A leucine on one helix of the target, a sulfotransferase from Papaver, lay where two helices of a 94-residue minibinder came together against it. All structures and binding effects described here were computed rather than measured, and may be mistaken.

Target sequence: MASTQWRDSKLHGCEEADRKSTQKTSRDLLSSIPKQKAWMRSDHIYQYQNFWYGAAELQGVISMQRNFKALDTDLIVATYPKCGTTWLKALSFAIINRYHFNTATSKQHHPLLTNNPHLLLPFLDHVYSADRNPDLTCFSVNNRLLATHFPLAPLLESIKDSNCKLIYICRDPKDTFVSFWHFIAKIRTKNLENISLEEFCKQFCDGVVEYGSFWDHAVGYWKMSLQFPERVLFLKYEELKKEPNLHVIKLAEFLGYPFSAEEESGGVVEELLELCSFDHLSNLEVNKNGKLPSLEIGCNTFFRRGEVGDHVNYLTPAMIERLDKITEEKFLGYGLKLG

Starting binder: MKEKSEEAKALFSTAQTAAKTLKFFIVGPIKRFEQTGNKKEAEEFKEEIELWLKSIKENIESIDVLSKEDKKYLLKLYNEAKKEYDKFLKIFKS

Backbone model:
């Protein structure tokens, strides 16, 4: 049995209303909660417990709240979309499993060589959208390595009675926004309503996008990482990219799989970083033809020269100033500084 | 059935995870396509899913340390994911 100090952690002023909303049926909920047209304008996005979801993701979060109970050995990679998810998934998988694939023969069979990283971590949002009571057993020898885009607040009831660990990575919202915009540009057709860059920037700034707002999403995990540092690790994408060895060592220690002095001196950290590098992963056959927005953008963002700050090629100075101002307003009071 | 080596256990568990995860990855796009009708978004998912199905099947068949029984079970999971993909193709083409 596990117990954690975060058992009694609660968001101020929202808990009773959130419980009542959680108890409604999905159909009654869709008819009774705020909604707006999504970035495609032919779809709807719904506000639930202070965050925005598409209909499928809303079903997923409700089902998860009802049916998911974290285990003490669960490791949950949490991200806002387009913040380095693929890289963190690959790194986390490689770290916790390195002892199973550490011989010359077993390295040739390493699962990251034949599987896209997104296949190696069940994605709770889709799992619970598809199946109210999914079988999550046997995803690793010692731990379930899971992934989600859900904000922290709706997860609290599922994790509060466990010693599970959450790993969050946050990226500069200007770069996240540009990555999201490229996704939209790829899926536009002339038969669907198109949102302009300026209109989408306004929606992103207002937080009326899937899993939005970006800032409330990040602040929720940040605050919990300060209160429960043994249970929540908050990573900054730009810092991980600048000093990858340092942060991989920190991540491994947090996951419960610290590198030994022999491993550090023997180049194991560098080997793991090379295995998970954009150049290596993107050139694997399983990953080569994937032009899915999340994979392609995630991989390119990890390792492209000039990737940090690429937004200057796409955003006006006014948009940059607006995003920076919101970031300062939302993050300053919590001591969260990016970049 | 023979006891698996630690390597065989890890490879089996990982292949099982990948096949099960792919099944769920396919179901989400089916639901979204039914809701939005966005064929261009669906086309992007179609290309990735086909690549992942191919890679998972080839990987299962290539793992020499796994028994014939283990490979048969893993291919059953692969076929479950492929079945969901075939449903997606029917909806996509209609």
């Amino acid at each position: 049995m596990a117990s954690t100090q975060w058992r009694d952690s609660k968001l101020h002023g929202c808990e009773e209303a959130d419980r009542k909303s959680t108890q409604k049926t999905s159909r009654d909920l869709l008819s009774s909660i705020p909604k707006q047209k999504a970035w495609m304008r032919s779809d709807h996005i719904y506000q639930y417990q202070n965050f925005w979801y598409g209909a499928a993701e809303l079903q997923g979060v409700i089902s998860m709240q009802r049916n998911f109970k974290a285990l003490d050995t669960d490791l949950i990679v949490a991200t806002y979309p387009k913040c380095g998810t693929t890289w963190l998934k690959a790194l986390s998988f490689a770290i916790i499993n390195r002892y199973h694939f550490n011989t010359a023969t077993s390295k040739q069979h390493h699962p990251l060589l034949t599987n896209n990283p997104h296949l190696l971590l069940p994605f709770l949002d889709h799992v619970y959208s598809a199946d109210r009571n999914p079988d999550l057993t046997c995803f690793s020898v010692n731990n379930r390595l899971l992934a989600t885009h859900f904000p922290l607040a709706p997860l609290l009831e599922s994790i509060k009675d466990s010693n599970c660990k959450l790993i969050y990575i946050c990226r500069d919202p200007k770069d996240t926004f540009v990555s999201f915009w490229h996704f939209i540009a790829k899926i536009r057709t002339k038969n669907l309503e198109n949102i302009s860059l300026e209109e989408f920037c306004k929606q992103f700034c207002d937080g009326v996008v899937e899993y939005g707002s970006f800032w409330d999403h990040a602040v929720g995990y940040w605050k919990m990482s300060l209160q429960f540092p043994e249970r929540v690790l908050f990573l900054k994408y730009e810092e991980l990219k600048k000093e990858p060895n340092l942060h991989v060592i920190k991540l491994a220690e947090f996951l419960g799989y610290p590198f030994s002095a022999e491993e550090e001196s023997g180049g194991v950290v560098e080997e793991l970083l090379e295995l998970c590098s954009f150049d290596h992963l993107s050139n694997l056959e399983v990953n080569k033809n994937g032009k899915l927005p999340s994979l392609e953008i995630g991989c390119n963002t990890f390792f492209r020269r000039g990737e940090v700050g690429d937004h200057v090629n796409y955003l006006t100075p006014a948009m940059i100033e607006r995003l920076d101002k919101i970031t300062e307003e939302k993050f300053l009071g919590y001591g969260l500084k990016l970049g | 059935m023979k006891e698996k080596s630690e390597e065989a256990k890890a490879l089996f568990s990982t292949a099982q995870t990948a096949a099960k995860t792919l099944k769920f990855f396919i179901v989400g796009p089916i639901k979204r396509f039914e809701q939005t009708g966005n064929k261009k978004e669906a086309e992007e998912f179609k290309e990735e899913i086909e690549l992942w199905l191919k890679s998972i099947k080839e990987n299962i068949e290539s793992i020499d340390v796994l028994s014939k029984e283990d490979k048969k079970y893993l291919l059953k999971l692969y076929n479950e994911a492929k079945k969901e993909y075939d449903k997606f193709l029917k909806i996509f083409k209609s």

That leucine, Leu119, met Thr21 and Leu22 on the binder's first helix and Trp52 and Ile56 on its second. Each variant was built on, and compared with, the best design so far, termed the incumbent.

E6Y replaced a first-helix glutamate that grazed target His100. After the swap, the binder showed a predicted loss in affinity, and the starting design was retained. Tyr6 rested against His100, but binder Leu22 and Glu48 left target Leu119 and Leu292, respectively, which may have outweighed that contact.

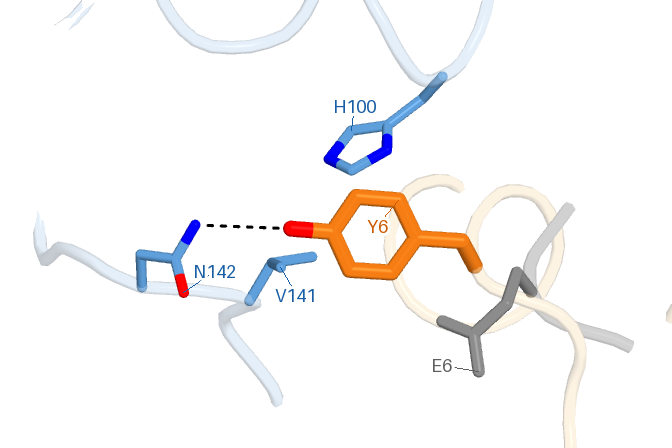
E6Y beside target His100, Val141 and Asn142, with the old side chain gray, the new one orange and target residues blue. Each close-up shows one of several predicted models, with close polar atoms joined by dashes; the text follows the consensus of the predictions, so the two can differ.

T17I altered a first-helix threonine lying against target Leu120, Pro122 and Phe139. With isoleucine, the binder was predicted to grip better and became the incumbent. Ile17 contacted Leu120 and Phe139, and binder Lys20 and Phe24 also settled onto Phe139. This nonpolar patch probably suited a hydrocarbon better than a hydroxyl.

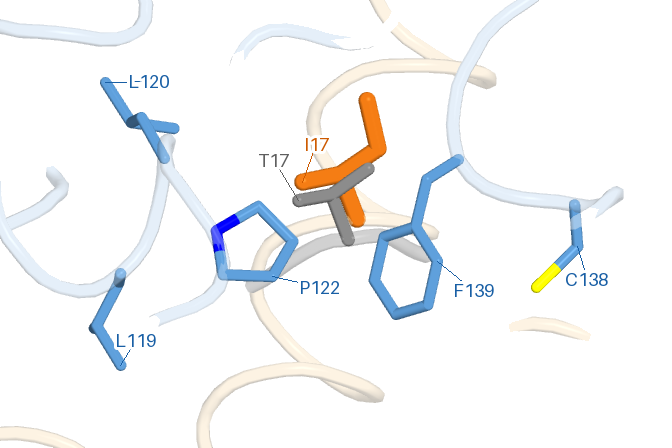
T17I with target Leu120, Pro122 and Phe139.

L51F enlarged a second-helix leucine that rested on target Val286. The swap severely impaired modelled binding and was dropped. The ring lay against target Asn289 and Gly290 instead, and the binder shifted, suggesting that phenylalanine did not fit the leucine's space.

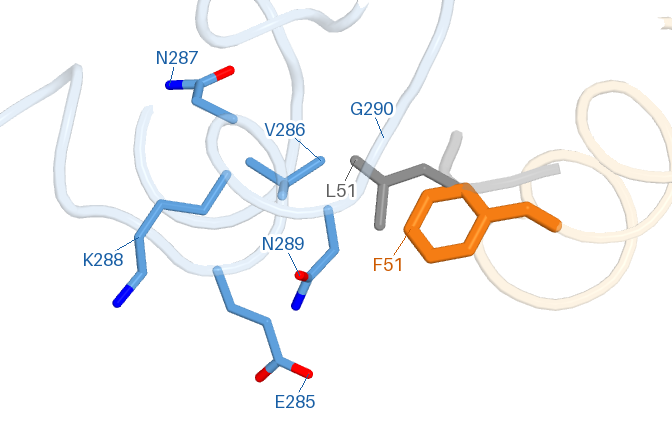
L51F near target Val286, Asn289 and Gly290.

A10S/E47K/S55E changed binder Ala10, against target His100 and Phe101; Glu47, which had no steady partner; and Ser55, which touched target Val286 and hydrogen-bonded to the Thr114 backbone. After these swaps, computed affinity fell far below the incumbent's. Ser10 kept the same neighbors and Lys47 remained free, but Glu55 lost the hydrogen bond and the binder moved. That loss was a plausible cause, though no swap was tested alone.

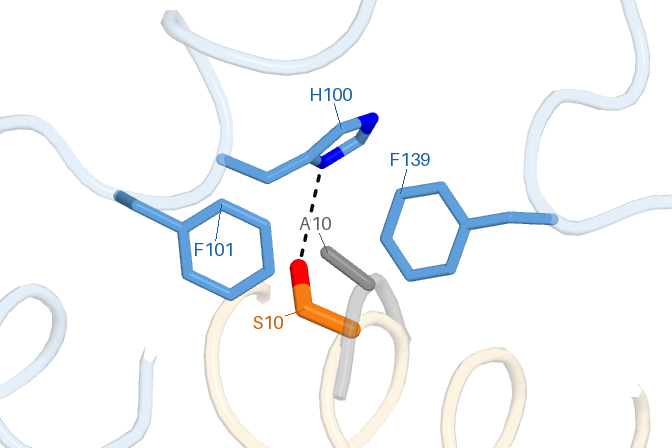
A10S beside target His100, Phe101 and Phe139.

Q35F replaced a glutamine late in the first helix that skimmed target Asp43, Ala55 and Ala56. With it, the modelled grip improved, and the variant became the incumbent. Phe35 lay across target Ala55, Ala56 and Gln59, while binder Thr36, Glu44 and Phe45 gained contacts. A less polar side chain may have suited the two alanines.

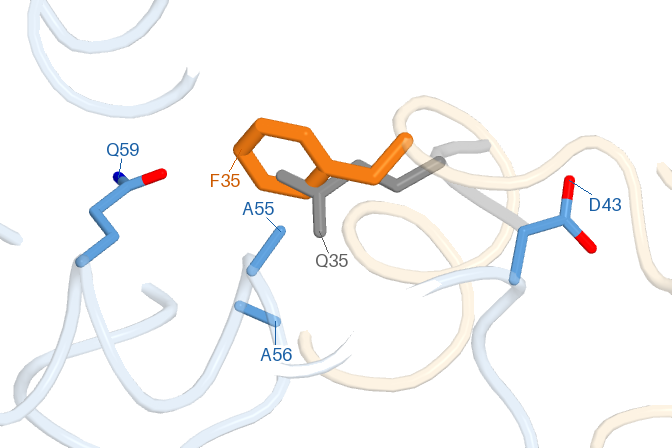
Q35F with target Asp43, Ala55, Ala56 and Gln59.

F24Y/E44F/E48M involved both helices. Binder Phe24 had touched target Val127, Pro134 and Phe139, Glu44 had touched target Lys186 and Ile187, and Glu48 had hydrogen-bonded to the target's Lys291 backbone. The set left predicted binding about level and was not kept. Tyr24 met target Val127 and Ala130, Phe44 added target Phe183 and Thr301, and Met48 reached target Cys299 and Phe302. The lost hydrogen bond and a shift in pose may have offset this packing.

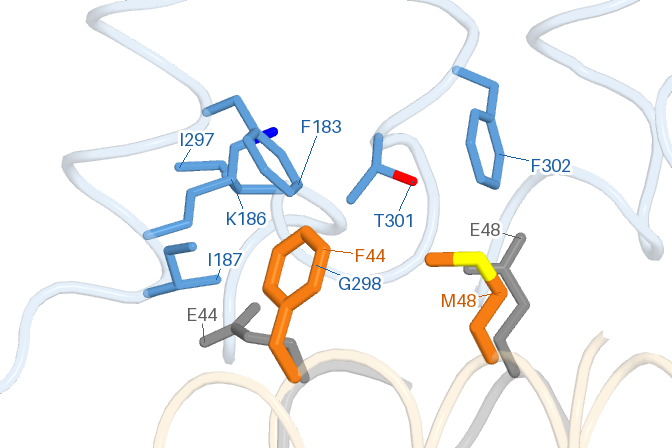
E44F/E48M among target Phe183, Lys186, Ile187, Thr301 and Phe302.

S62T added a methyl group to a second-helix serine at the fringe of target His109. Afterward, predicted affinity was on a par with that of the incumbent, which stayed. Thr62 remained peripheral, and binder Asn59 lost its hydrogen bond to target Thr114 at no evident cost.

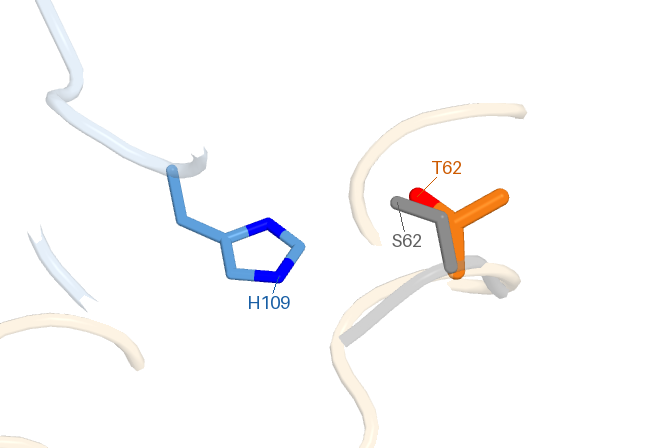
S62T beside target His109.

F24Y/G28A/E44F revisited binder Phe24, on the target's Val127 patch, and Glu44, on target Lys186 and Ile187, together with first-helix Gly28, which had no stable contact. With these swaps, the binder was expected to grip better and became the incumbent. Tyr24 hydrogen-bonded to target Asp131, Ala28 touched target His126, and Phe44 nestled among target Phe183, Lys186, Ile187, Lys291 and Pro293. Since F24Y/E44F had brought no gain alongside E48M, the difference probably lay in adding Ala28, keeping Glu48, or both.

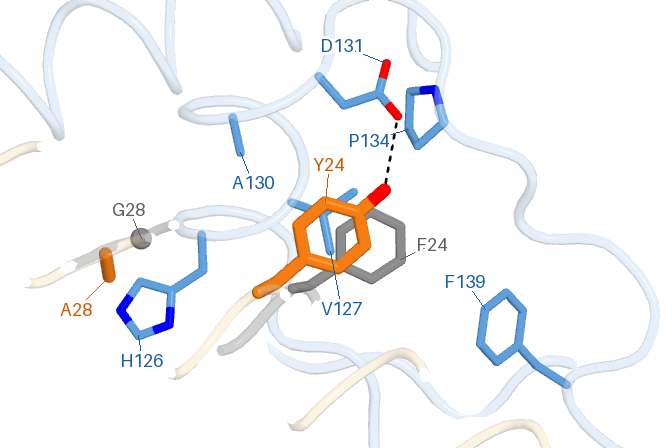
F24Y/G28A with target His126, Val127, Ala130 and Asp131.

I17W/K40D/I56T replaced binder Ile17, on target Leu120, Pro122 and Phe139; Lys40, on target Ile187; and Ile56, which brushed target Asn115 and Leu119. The combination hardly moved computed binding and was set aside. Trp17 kept Pro122 but otherwise turned to target Leu136, Cys138 and Arg144, while Asp40 stayed on Ile187 and Thr56 remained marginal. One set of contacts seemed to have been traded for another.

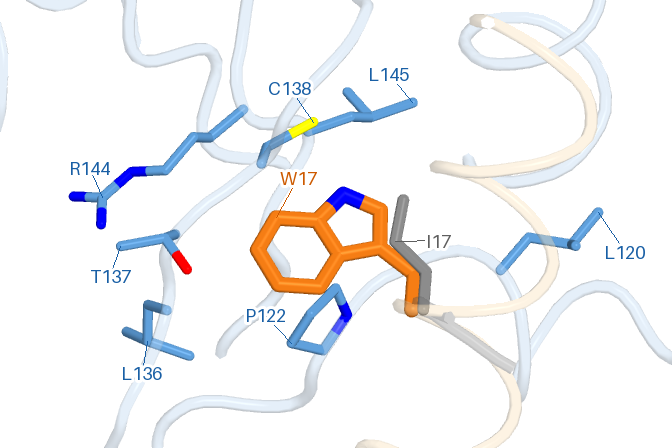
I17W near target Leu120, Pro122, Leu136, Cys138 and Arg144.

F25W enlarged a first-helix phenylalanine that only just reached target His126. After the swap, modelled affinity roughly matched the incumbent's, so Phe25 stayed. Trp25 hydrogen-bonded to the target's His118 backbone and lay against His118, His126 and Phe302. These added contacts did not explain the lack of a gain.

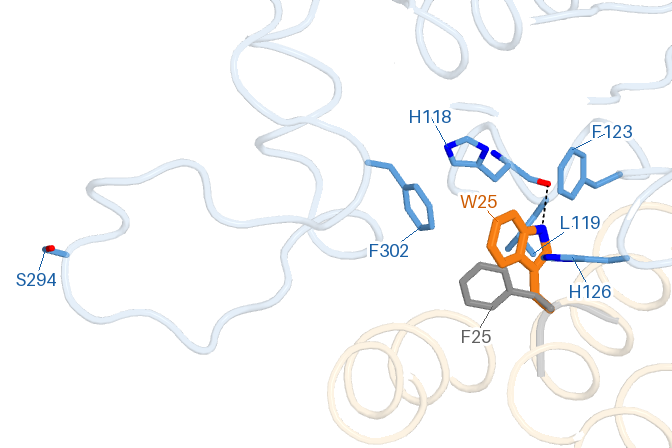
F25W among target His118, His126 and Phe302.

F35V shortened the binder side chain covering target Ala55 and Ala56. With valine, the predicted grip was about the same, and Phe35 was retained. Val35 made no lasting contact, so ring packing alone could not readily account for the earlier gain from Q35F. Removing glutamine may have mattered more, or later swaps may have made the ring dispensable.

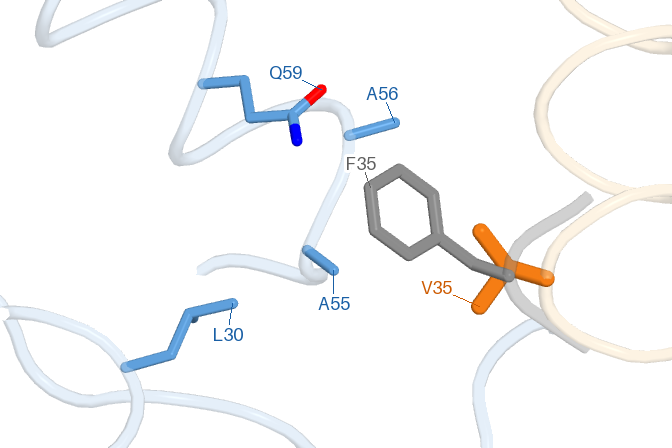
F35V with target Leu30, Ala55, Ala56 and Gln59.

E47K/L51K/W52K placed lysines along the second helix, where Glu47 had formed a salt bridge with target Lys291, Leu51 had touched target Val286, and Trp52 had covered target Asn116 and Leu119. The swaps greatly impaired predicted binding and were discarded. The variant could not be placed reliably, so its contacts were unknown. Charge on a largely nonpolar surface and repulsion from Lys291 were both possible causes.

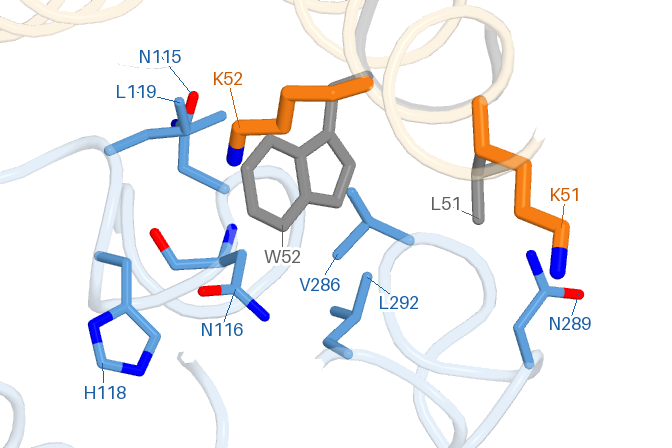
L51K/W52K laid onto the earlier design's pose, near target Asn116, Leu119 and Val286.

A10G/F35M/E48Y altered binder Ala10, on target His100 and Phe101; Phe35, on target Ala55 and Ala56; and Glu48, on target Lys291 and Leu292. After the swaps, computed affinity showed parity, and the incumbent stood. Gly10 scarcely reached its former partners, Met35 kept both alanines and added target Gln59, and Tyr48 moved to target Asn289, Leu295 and Phe302. Gains and losses may have cancelled.

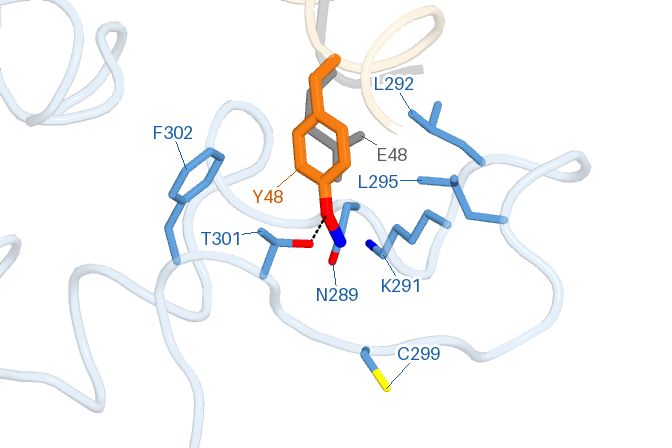
E48Y among target Asn289, Lys291, Leu292, Leu295 and Phe302.

Q16R/F25A/F45Y changed binder Gln16 and Phe25, which grazed target Cys138 and His126, respectively, and Phe45, which lay on target Phe183 and Pro293. The set made little difference to modelled binding and was not adopted. Arg16 hydrogen-bonded to the Cys138 backbone, Ala25 stayed marginal, and Tyr45 kept only Pro293. Binder Tyr24 lost its bond to target Asp131, suggesting that this bond was dispensable or compensated.

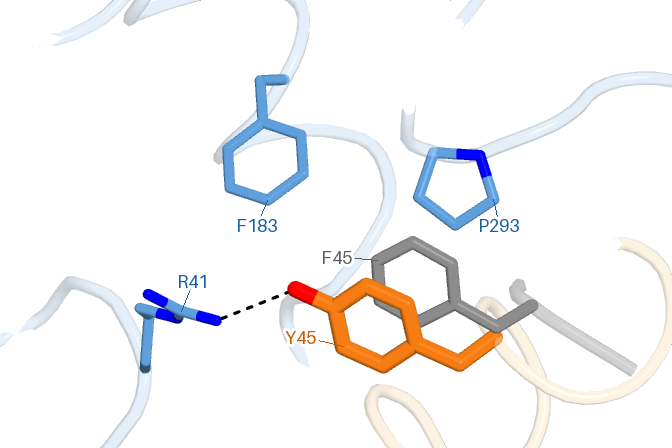
F45Y beside target Arg41, Phe183 and Pro293.

The best design overall carried T17I/F24Y/G28A/Q35F/E44F. It was predicted to bind far better than the starting design, with a confidently modelled interface.

Final binder: MKEKSEEAKALFSTAQIAAKTLKYFIVAPIKRFEFTGNKKEAEFFKEEIELWLKSIKENIESIDVLSKEDKKYLLKLYNEAKKEYDKFLKIFKS

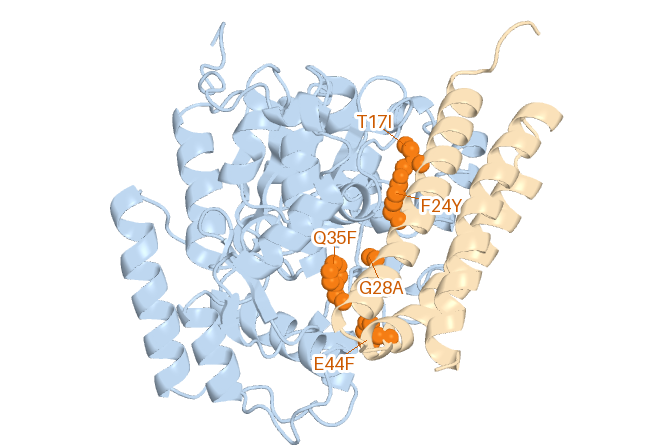
The final complex, with the target pale blue, the binder pale orange and side chains that differ from the start as orange spheres.

The predictions favored a largely nonpolar face spanning both binder helices. On the first, the gains traceable to single swaps came from isoleucine at position 17, against target Leu120, Pro122 and Phe139, and phenylalanine in place of glutamine at 35, where valine later served about as well. Binder Tyr24, Ala28 and Phe44 were favored as a group, with Glu48 retained: an aromatic and a small residue by target His126, and an aromatic by target Phe183 and Ile187.

On the second helix, the predictions favored keeping Leu51 on target Val286 and, on evidence from combined swaps only, Trp52 on target Leu119 and a small hydrogen-bond donor at 55 by target Thr114. They disfavored phenylalanine at binder position 51, tyrosine at 6, lysines together at 47, 51 and 52, and A10S/E47K/S55E. Extra bulk at 25 or 62 brought no predicted benefit.